A minibinder against the flagellar protein FliS

The starting design is a 70-residue minibinder that lays its third and fourth helices across a largely helical face of FliS from Alphaproteobacteria. All structures here, and every gain, loss or tie in binding, are computed rather than measured.

Target sequence: MFSDLLKIVVDGGYAVRAYEDCARRARSRIPSEPQNAAALLLISYAAQRFVDAYDDQPLPVDEANDELTRFSSMLGTLDESLASGDPEKELSGLNSVAARIFEAVNA

Starting design: MEFVRRLRALAERFEDDPRAAAALRRLADRVEREGTDSPDFEQEVIRAMTNMSLEVIREFAQEVLRELDQ

The two are predicted to dock like this:
């Protein structure tokens, strides 16, 4: 469901532009996938936070790997939750990812 | 302005989800004061969403996208 969005970042390596492309792609899918709109918006925000943090900044390899791991984990959570077909699992997955985004801001 | 009005309309539409309605109104009030280009806007959108049922979230996300595409 969202593996193609993760693939954009993976194929683009550690590049800020890859996350920017991912965010744009996620937003572009919302009109045709309204049932996935909340997840796509969260993916867009998670990717955009990376762009905002590292635009025109040095990106050490270890930090890039850590960020990709976090991003991949969030997309995996959303993919599993929405693929379940269970509204309670979907809501739980959305809230879990939202909380992880907040934790990064508060850390 | 138009986004603020849409958020308040959603709050009225979904009064039977009072946590969501309150979250939508709080976000609308904040946007009315600070606009959508404040440094905290994205964080406040995400925070508001955690107070909503799935039905409200789906409508809310579409309104946020509409505003971001302008």
């Amino acid at each position: 469901m969202f593996s193609d969005l993760l693939k954009i970042v993976v194929d683009g390596g550690y590049a800020v532009r890859a996350y920017e492309d991912c965010a744009r792609r996620a937003r572009s899918r919302i009109p045709s996938e309204p049932q996935n709109a909340a997840a796509l918006l969260l993916i867009s925000y998670a990717a955009q936070r990376f762009v905002d943090a590292y635009d025109d900044q040095p990106l050490p390899v270890d930090e890039a790997n850590d960020e990709l791991t976090r991003f991949s984990s969030m997309l995996g959570t959303l993919d599993e939750s929405l693929a379940s077909g269970d509204p309670e699992k979907e809501l739980s997955g959305l809230n879990s990812v939202a909380a992880r985004i907040f934790e990064a801001v508060n850390a | 302005m138009e986004f603020v009005r849409r958020l308040r309309a959603l709050a009225e539409r979904f009064e039977d989800d009072p946590r969501a309605a309150a979250a939508l109104r709080r976000l609308a009030d904040r946007v009315e004061r600070e606009g959508t280009d404040s440094p905290d806007f994205e964080q406040e959108v995400i925070r508001a969403m955690t107070n909503m049922s799935l039905e409200v979230i789906r409508e809310f996300a579409q309104e946020v996208l509409r505003e971001l595409d302008q």

On the binder's helix 3, Ile46 nestles among target Leu42, Tyr45, Ala98, Ile101 and Phe102. Helix 4 runs from target Pro87 and Glu90 past Ala38 and Leu41 to Ile30.

The first mutant has lysine in place of Glu42 and methionine in place of Gln43, both on helix 3. Glu42 rests on target Tyr45 and pairs with Arg49 near the like-charged Asp52, while Gln43 touches Phe102. Predicted binding is essentially unchanged, and neither swap stays. The lysine keeps only Tyr45, and the methionine adds target Val105. Losing a salt bridge and a repulsion together may cancel out.

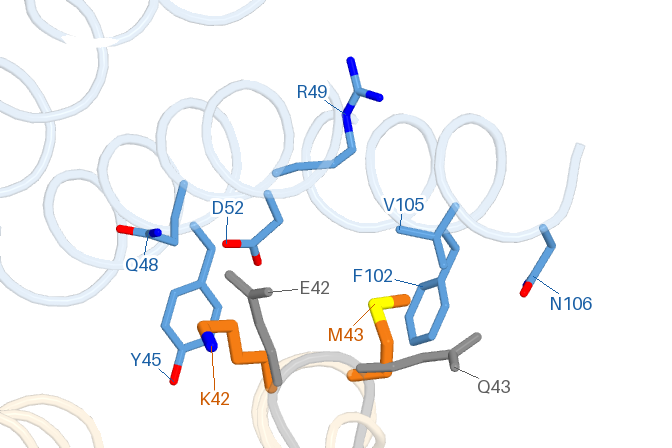
Lysine and methionine (orange) in place of Glu42 and Gln43 (gray), with target Tyr45, Arg49, Asp52 and Phe102 (blue). Each close-up shows one of several predicted models, with close polar atoms joined by dashes; some don't hold up in repeat predictions, and the text doesn't count them.

Next come leucine in place of Ile46, in its hydrophobic patch, and lysine in place of Arg58, which reaches target Gln35 and Glu90 from helix 4. Predicted binding improves, making this the running best. Lys58 keeps the salt bridge to Glu90, Leu46 loses target Leu42 and Phe102, and binder Ala61 gains target Leu41. These contacts do not readily explain the gain.

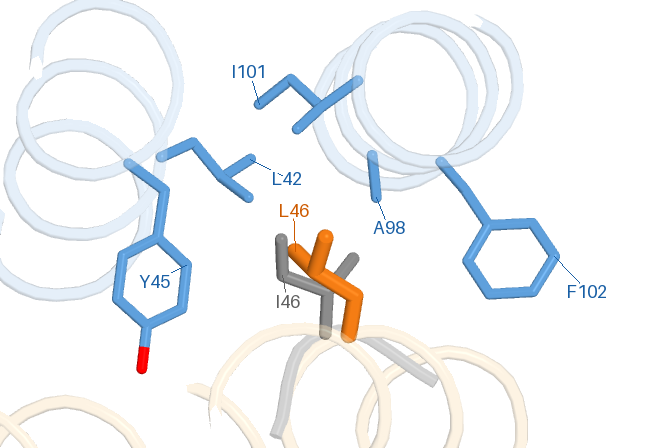
Leucine in place of Ile46, among target Leu42, Tyr45, Ala98, Ile101 and Phe102.

Tryptophan then goes in place of both Leu46, which touches target Tyr45, Ala98 and Ile101, and Leu54, which lies on Pro87 and Glu90. Predicted binding is greatly reduced. No reliable docking emerges, perhaps because one or both indoles are too large.

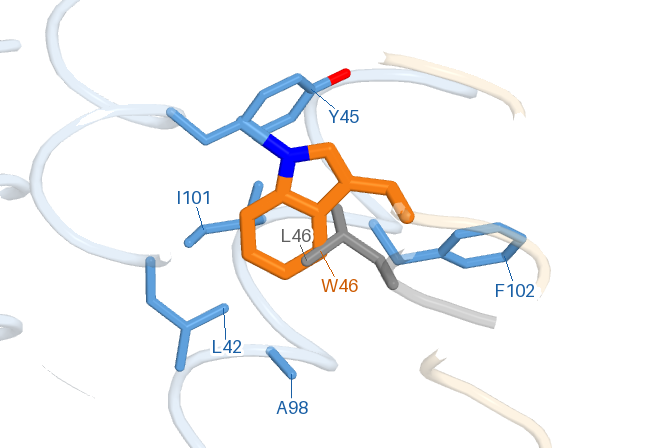
Tryptophan in place of Leu46, with target Tyr45, Ala98 and Ile101.

Another mutant puts tryptophan in place of Glu42, against target Tyr45 and Arg49, and aspartate in place of Gln43, against Phe102. The pair is expected to reduce affinity. Trp42 meets target Leu41 and Tyr45, and Asp43 hydrogen-bonds to that tyrosine, but binder Val45 loses its hold on it. The new contacts may disturb better packing around the ring.

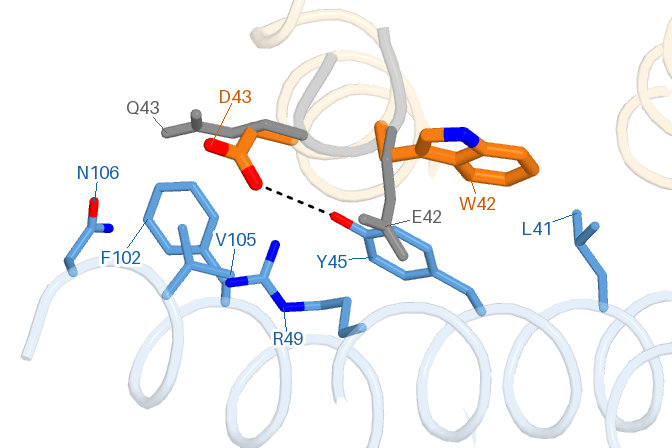
Tryptophan and aspartate in place of Glu42 and Gln43, near target Leu41, Tyr45 and Phe102.

Aspartate in place of that same Glu42 comes with alanine in place of Ile57, which only grazes target Ala38, Leu91 and Leu94. Predicted binding is improved, and both swaps carry forward. Asp42 stays on target Tyr45, still near Asp52, and Ala57 brushes Ala38. Binder Lys58 and Leu65 gain target Gln35 and Pro31, though Gln43 slips from Phe102. Shorter side chains may let helix 4 settle closer.

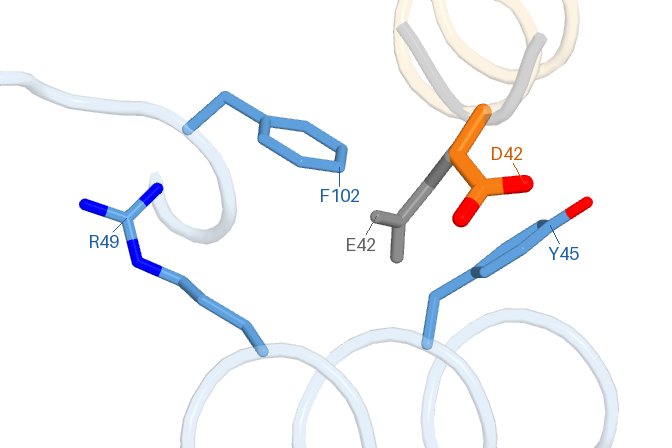
Aspartate in place of Glu42, beside target Tyr45, Arg49 and Phe102.

Now phenylalanine goes in place of Asp42, the neighbour of target Tyr45. Predicted binding falls sharply, and the binder cannot be placed with confidence. Together with the earlier tryptophan, this suggests that the position tolerates aromatic bulk poorly.

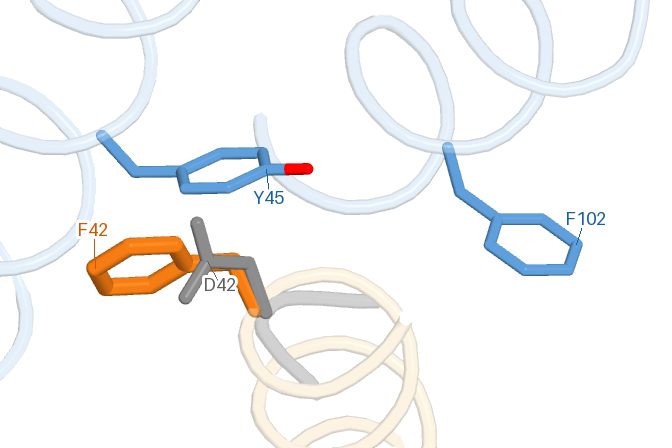
Phenylalanine in place of Asp42, with target Tyr45 and Phe102.

Arginine in place of Gln43, which now just skims target Phe102, leaves predicted binding about the same and is not kept. The longer chain does lie against the ring, apparently to little effect.

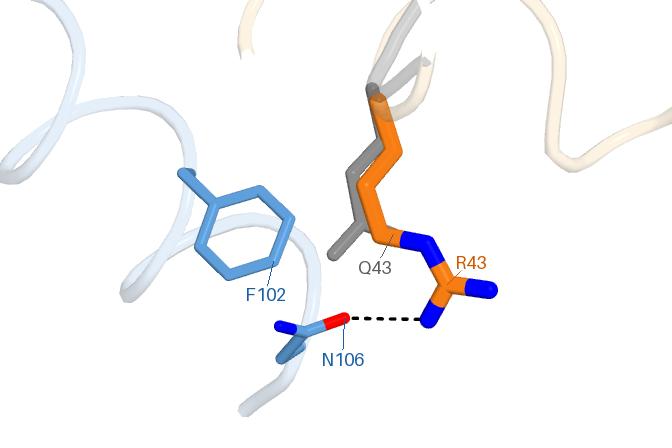
Arginine in place of Gln43, near target Phe102 and Asn106.

The next mutant has phenylalanine in place of Val45 and alanine in place of Leu46. Both old residues touch target Tyr45, and the leucine also reaches Ile101 and Phe102. Expected affinity drops steeply, with no dependable model of the complex. The ring may crowd the tyrosine, the alanine may leave a cavity, or both.

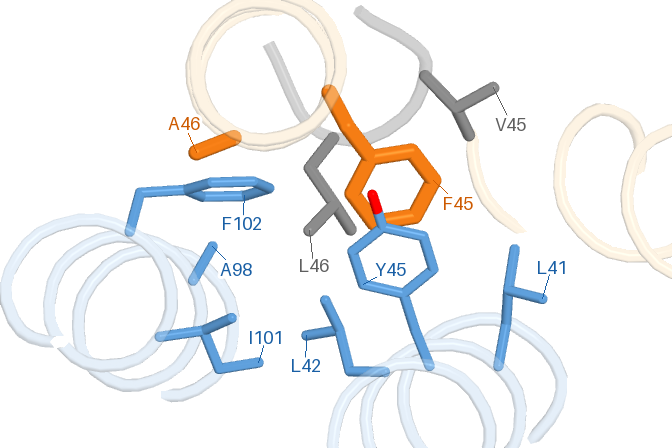
Alanine in place of Leu46 and phenylalanine in place of Val45, with target Leu41, Tyr45 and Ile101.

On helix 4, phenylalanine goes in place of Gln62, which leans on target Pro34. Predicted binding holds level, so the glutamine stays. The ring adds target Ile30 and Ala37 while binder Ala61 loses Ala38, plausibly an even trade.

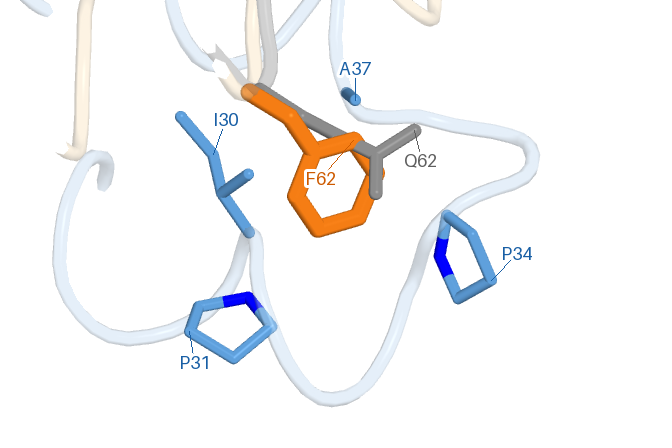
Phenylalanine in place of Gln62, by target Ile30, Pro34 and Ala37.

Isoleucine in place of Leu46 restores the starting residue against target Tyr45, Ile101 and Phe102. This is expected to enhance affinity and joins the running best. Ile46 adds target Leu42 and Ala98, while binder Gln43 and Met49 pick up Phe102 and Ala38. The beta-branched shape seems the better fit, which hints that Lys58 drove the earlier paired gain, although the background has since changed.

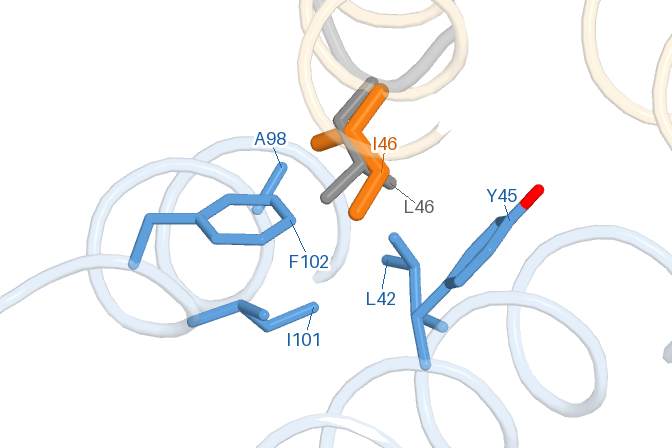
Isoleucine in place of Leu46, among target Leu42, Tyr45, Ala98, Ile101 and Phe102.

Valine in place of Phe41 and phenylalanine in place of Ala57 alter two glancing contacts, with target Tyr45 and Ala38 respectively. Predicted binding is much reduced. Val41 finds no lasting partner, and Phe57 presses on target Ala38, Leu42 and Leu94. Binder Met49 shifts, and Ile46 loses target Leu42 and Ile101, so the new ring may act as a wedge.

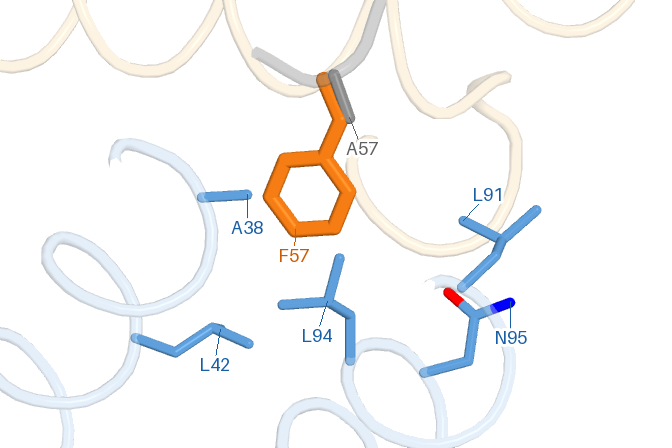
Phenylalanine in place of Ala57, with target Ala38, Leu42 and Leu94.

With proline in place of Gln43, beside target Phe102, predicted binding is about unchanged and the running best stands. The proline keeps that contact, and binder Asp42 gains a hydrogen bond to target Tyr45. Proline usually disrupts helices, but may be tolerated this early in one.

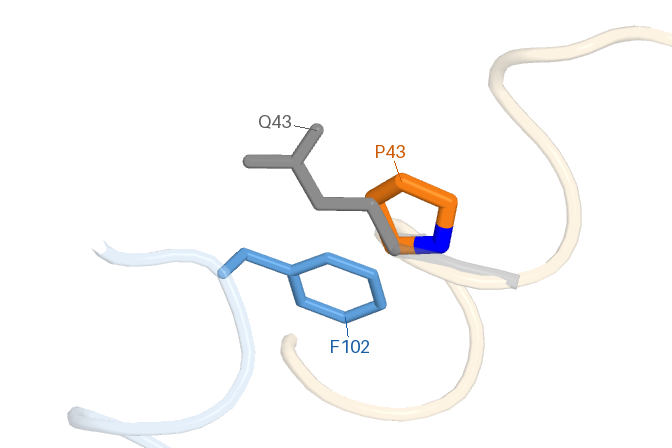
Proline in place of Gln43, next to target Phe102.

Arginine in place of Gln43 returns, now with alanine in place of Leu65, which covers target Arg27, Ile30 and Pro31. Predicted binding improves, and both swaps are kept. Arg43 lies on target Phe102, Ala65 retains only Ile30, and binder Leu68 reaches Arg27. Since arginine alone was neutral in an earlier background, the alanine may help by letting the helix end approach, but it is never tested alone.

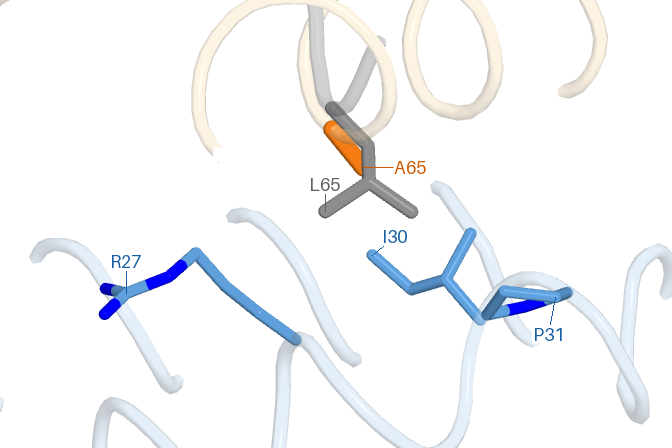
Alanine in place of Leu65, by target Arg27, Ile30 and Pro31.

Leucine then goes in place of Ile46, which contacts target Tyr45, Ala98, Ile101 and Phe102, and tryptophan in place of Leu54, on Pro87 and Glu90. A large loss of affinity is predicted. Leu46 gives up Ala98. Trp54 touches target Leu82 and Leu94 and hydrogen-bonds to Glu90, whose salt bridge with binder Lys58 breaks. Bulk at 54 probably compounds the leucine's poorer fit.

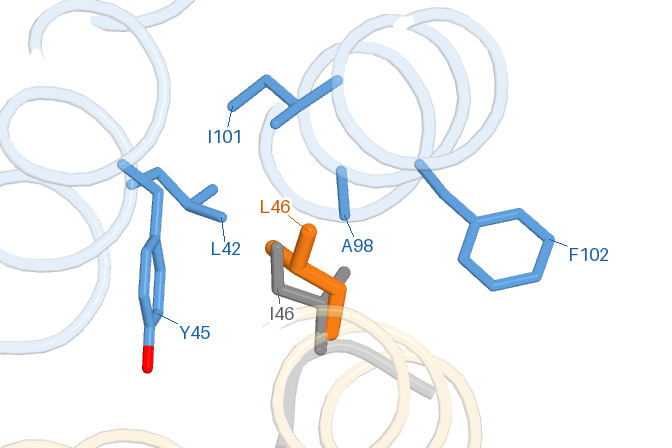
Leucine in place of Ile46, with target Tyr45, Ala98, Ile101 and Phe102.

Alanine in place of Ile46, in the same patch, is paired with threonine in place of Ser53, a loop residue brushing target Leu91. Predicted binding is reduced. Thr53 remains marginal, and Ala46 holds only target Phe102. New contacts, including a salt bridge from binder Asp42 to target Arg49, apparently cannot repay the lost hydrophobic packing.

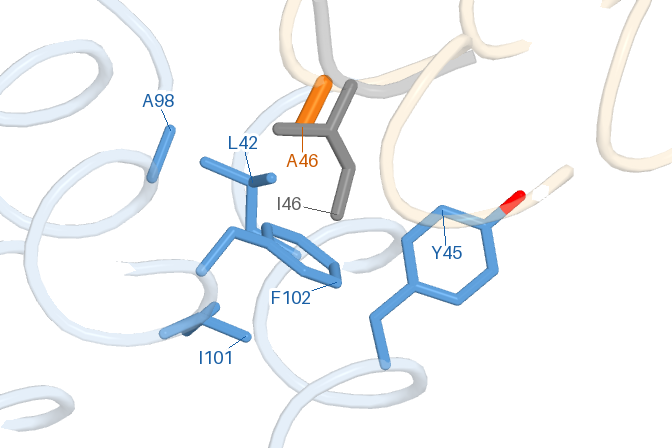
Alanine in place of Ile46, facing target Tyr45, Ala98, Ile101 and Phe102.

Phenylalanine goes in place of both Ser53, near target Leu91, and Leu54, on Pro87 and Glu90. This is expected to reduce affinity greatly. Phe53 makes no stable contact, Phe54 exchanges target Pro87 for Leu94, and binder Lys58 again loses its salt bridge. An aromatic at 54 seems to disturb that pairing.

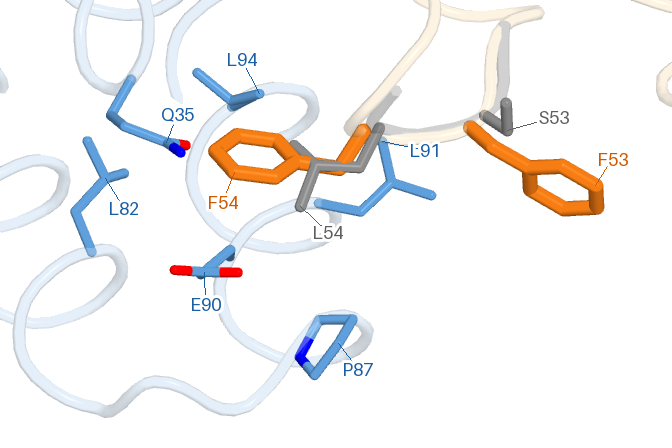
Phenylalanines in place of Ser53 and Leu54, near target Pro87, Glu90, Leu91 and Leu94.

The best design overall carries Asp42, Arg43, Ala57, Lys58 and Ala65, with Ile46 restored. Its interface is modelled confidently, and its predicted binding is far better than at the start.

Final design: MEFVRRLRALAERFEDDPRAAAALRRLADRVEREGTDSPDFDREVIRAMTNMSLEVAKEFAQEVARELDQ

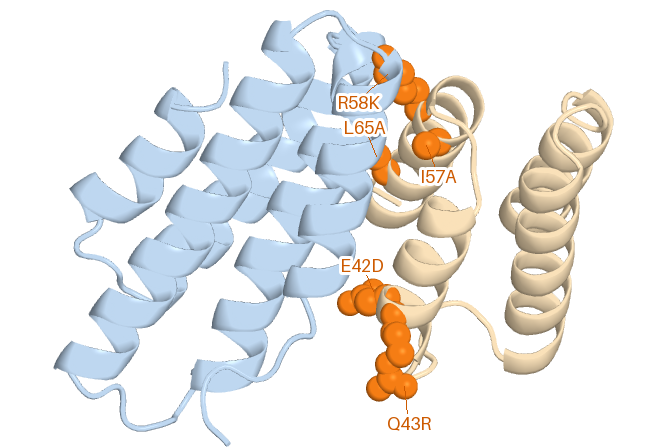
The final complex, with FliS pale blue, the binder pale orange and side chains that differ from the start as orange spheres.

Against FliS, the predictions favor isoleucine at binder position 46, seated among target Tyr45, Ala98, Ile101 and Phe102 and flanked by the binder's Val45 and Met49. They also favor leucine at 54 on target Pro87, with lysine at 58 paired to Glu90, while binder Ala61 and Val64 cover target Leu41. Short side chains do well at 42, 57 and 65, although each arrived with another swap. Position 43 accepts varied chemistry, and 62 tolerates a ring. The things to avoid are shrinking 46 to alanine and placing aromatics at 42, 45, 46, 54 or 57: every mutant that does so, usually alongside a second swap, has reduced predicted binding.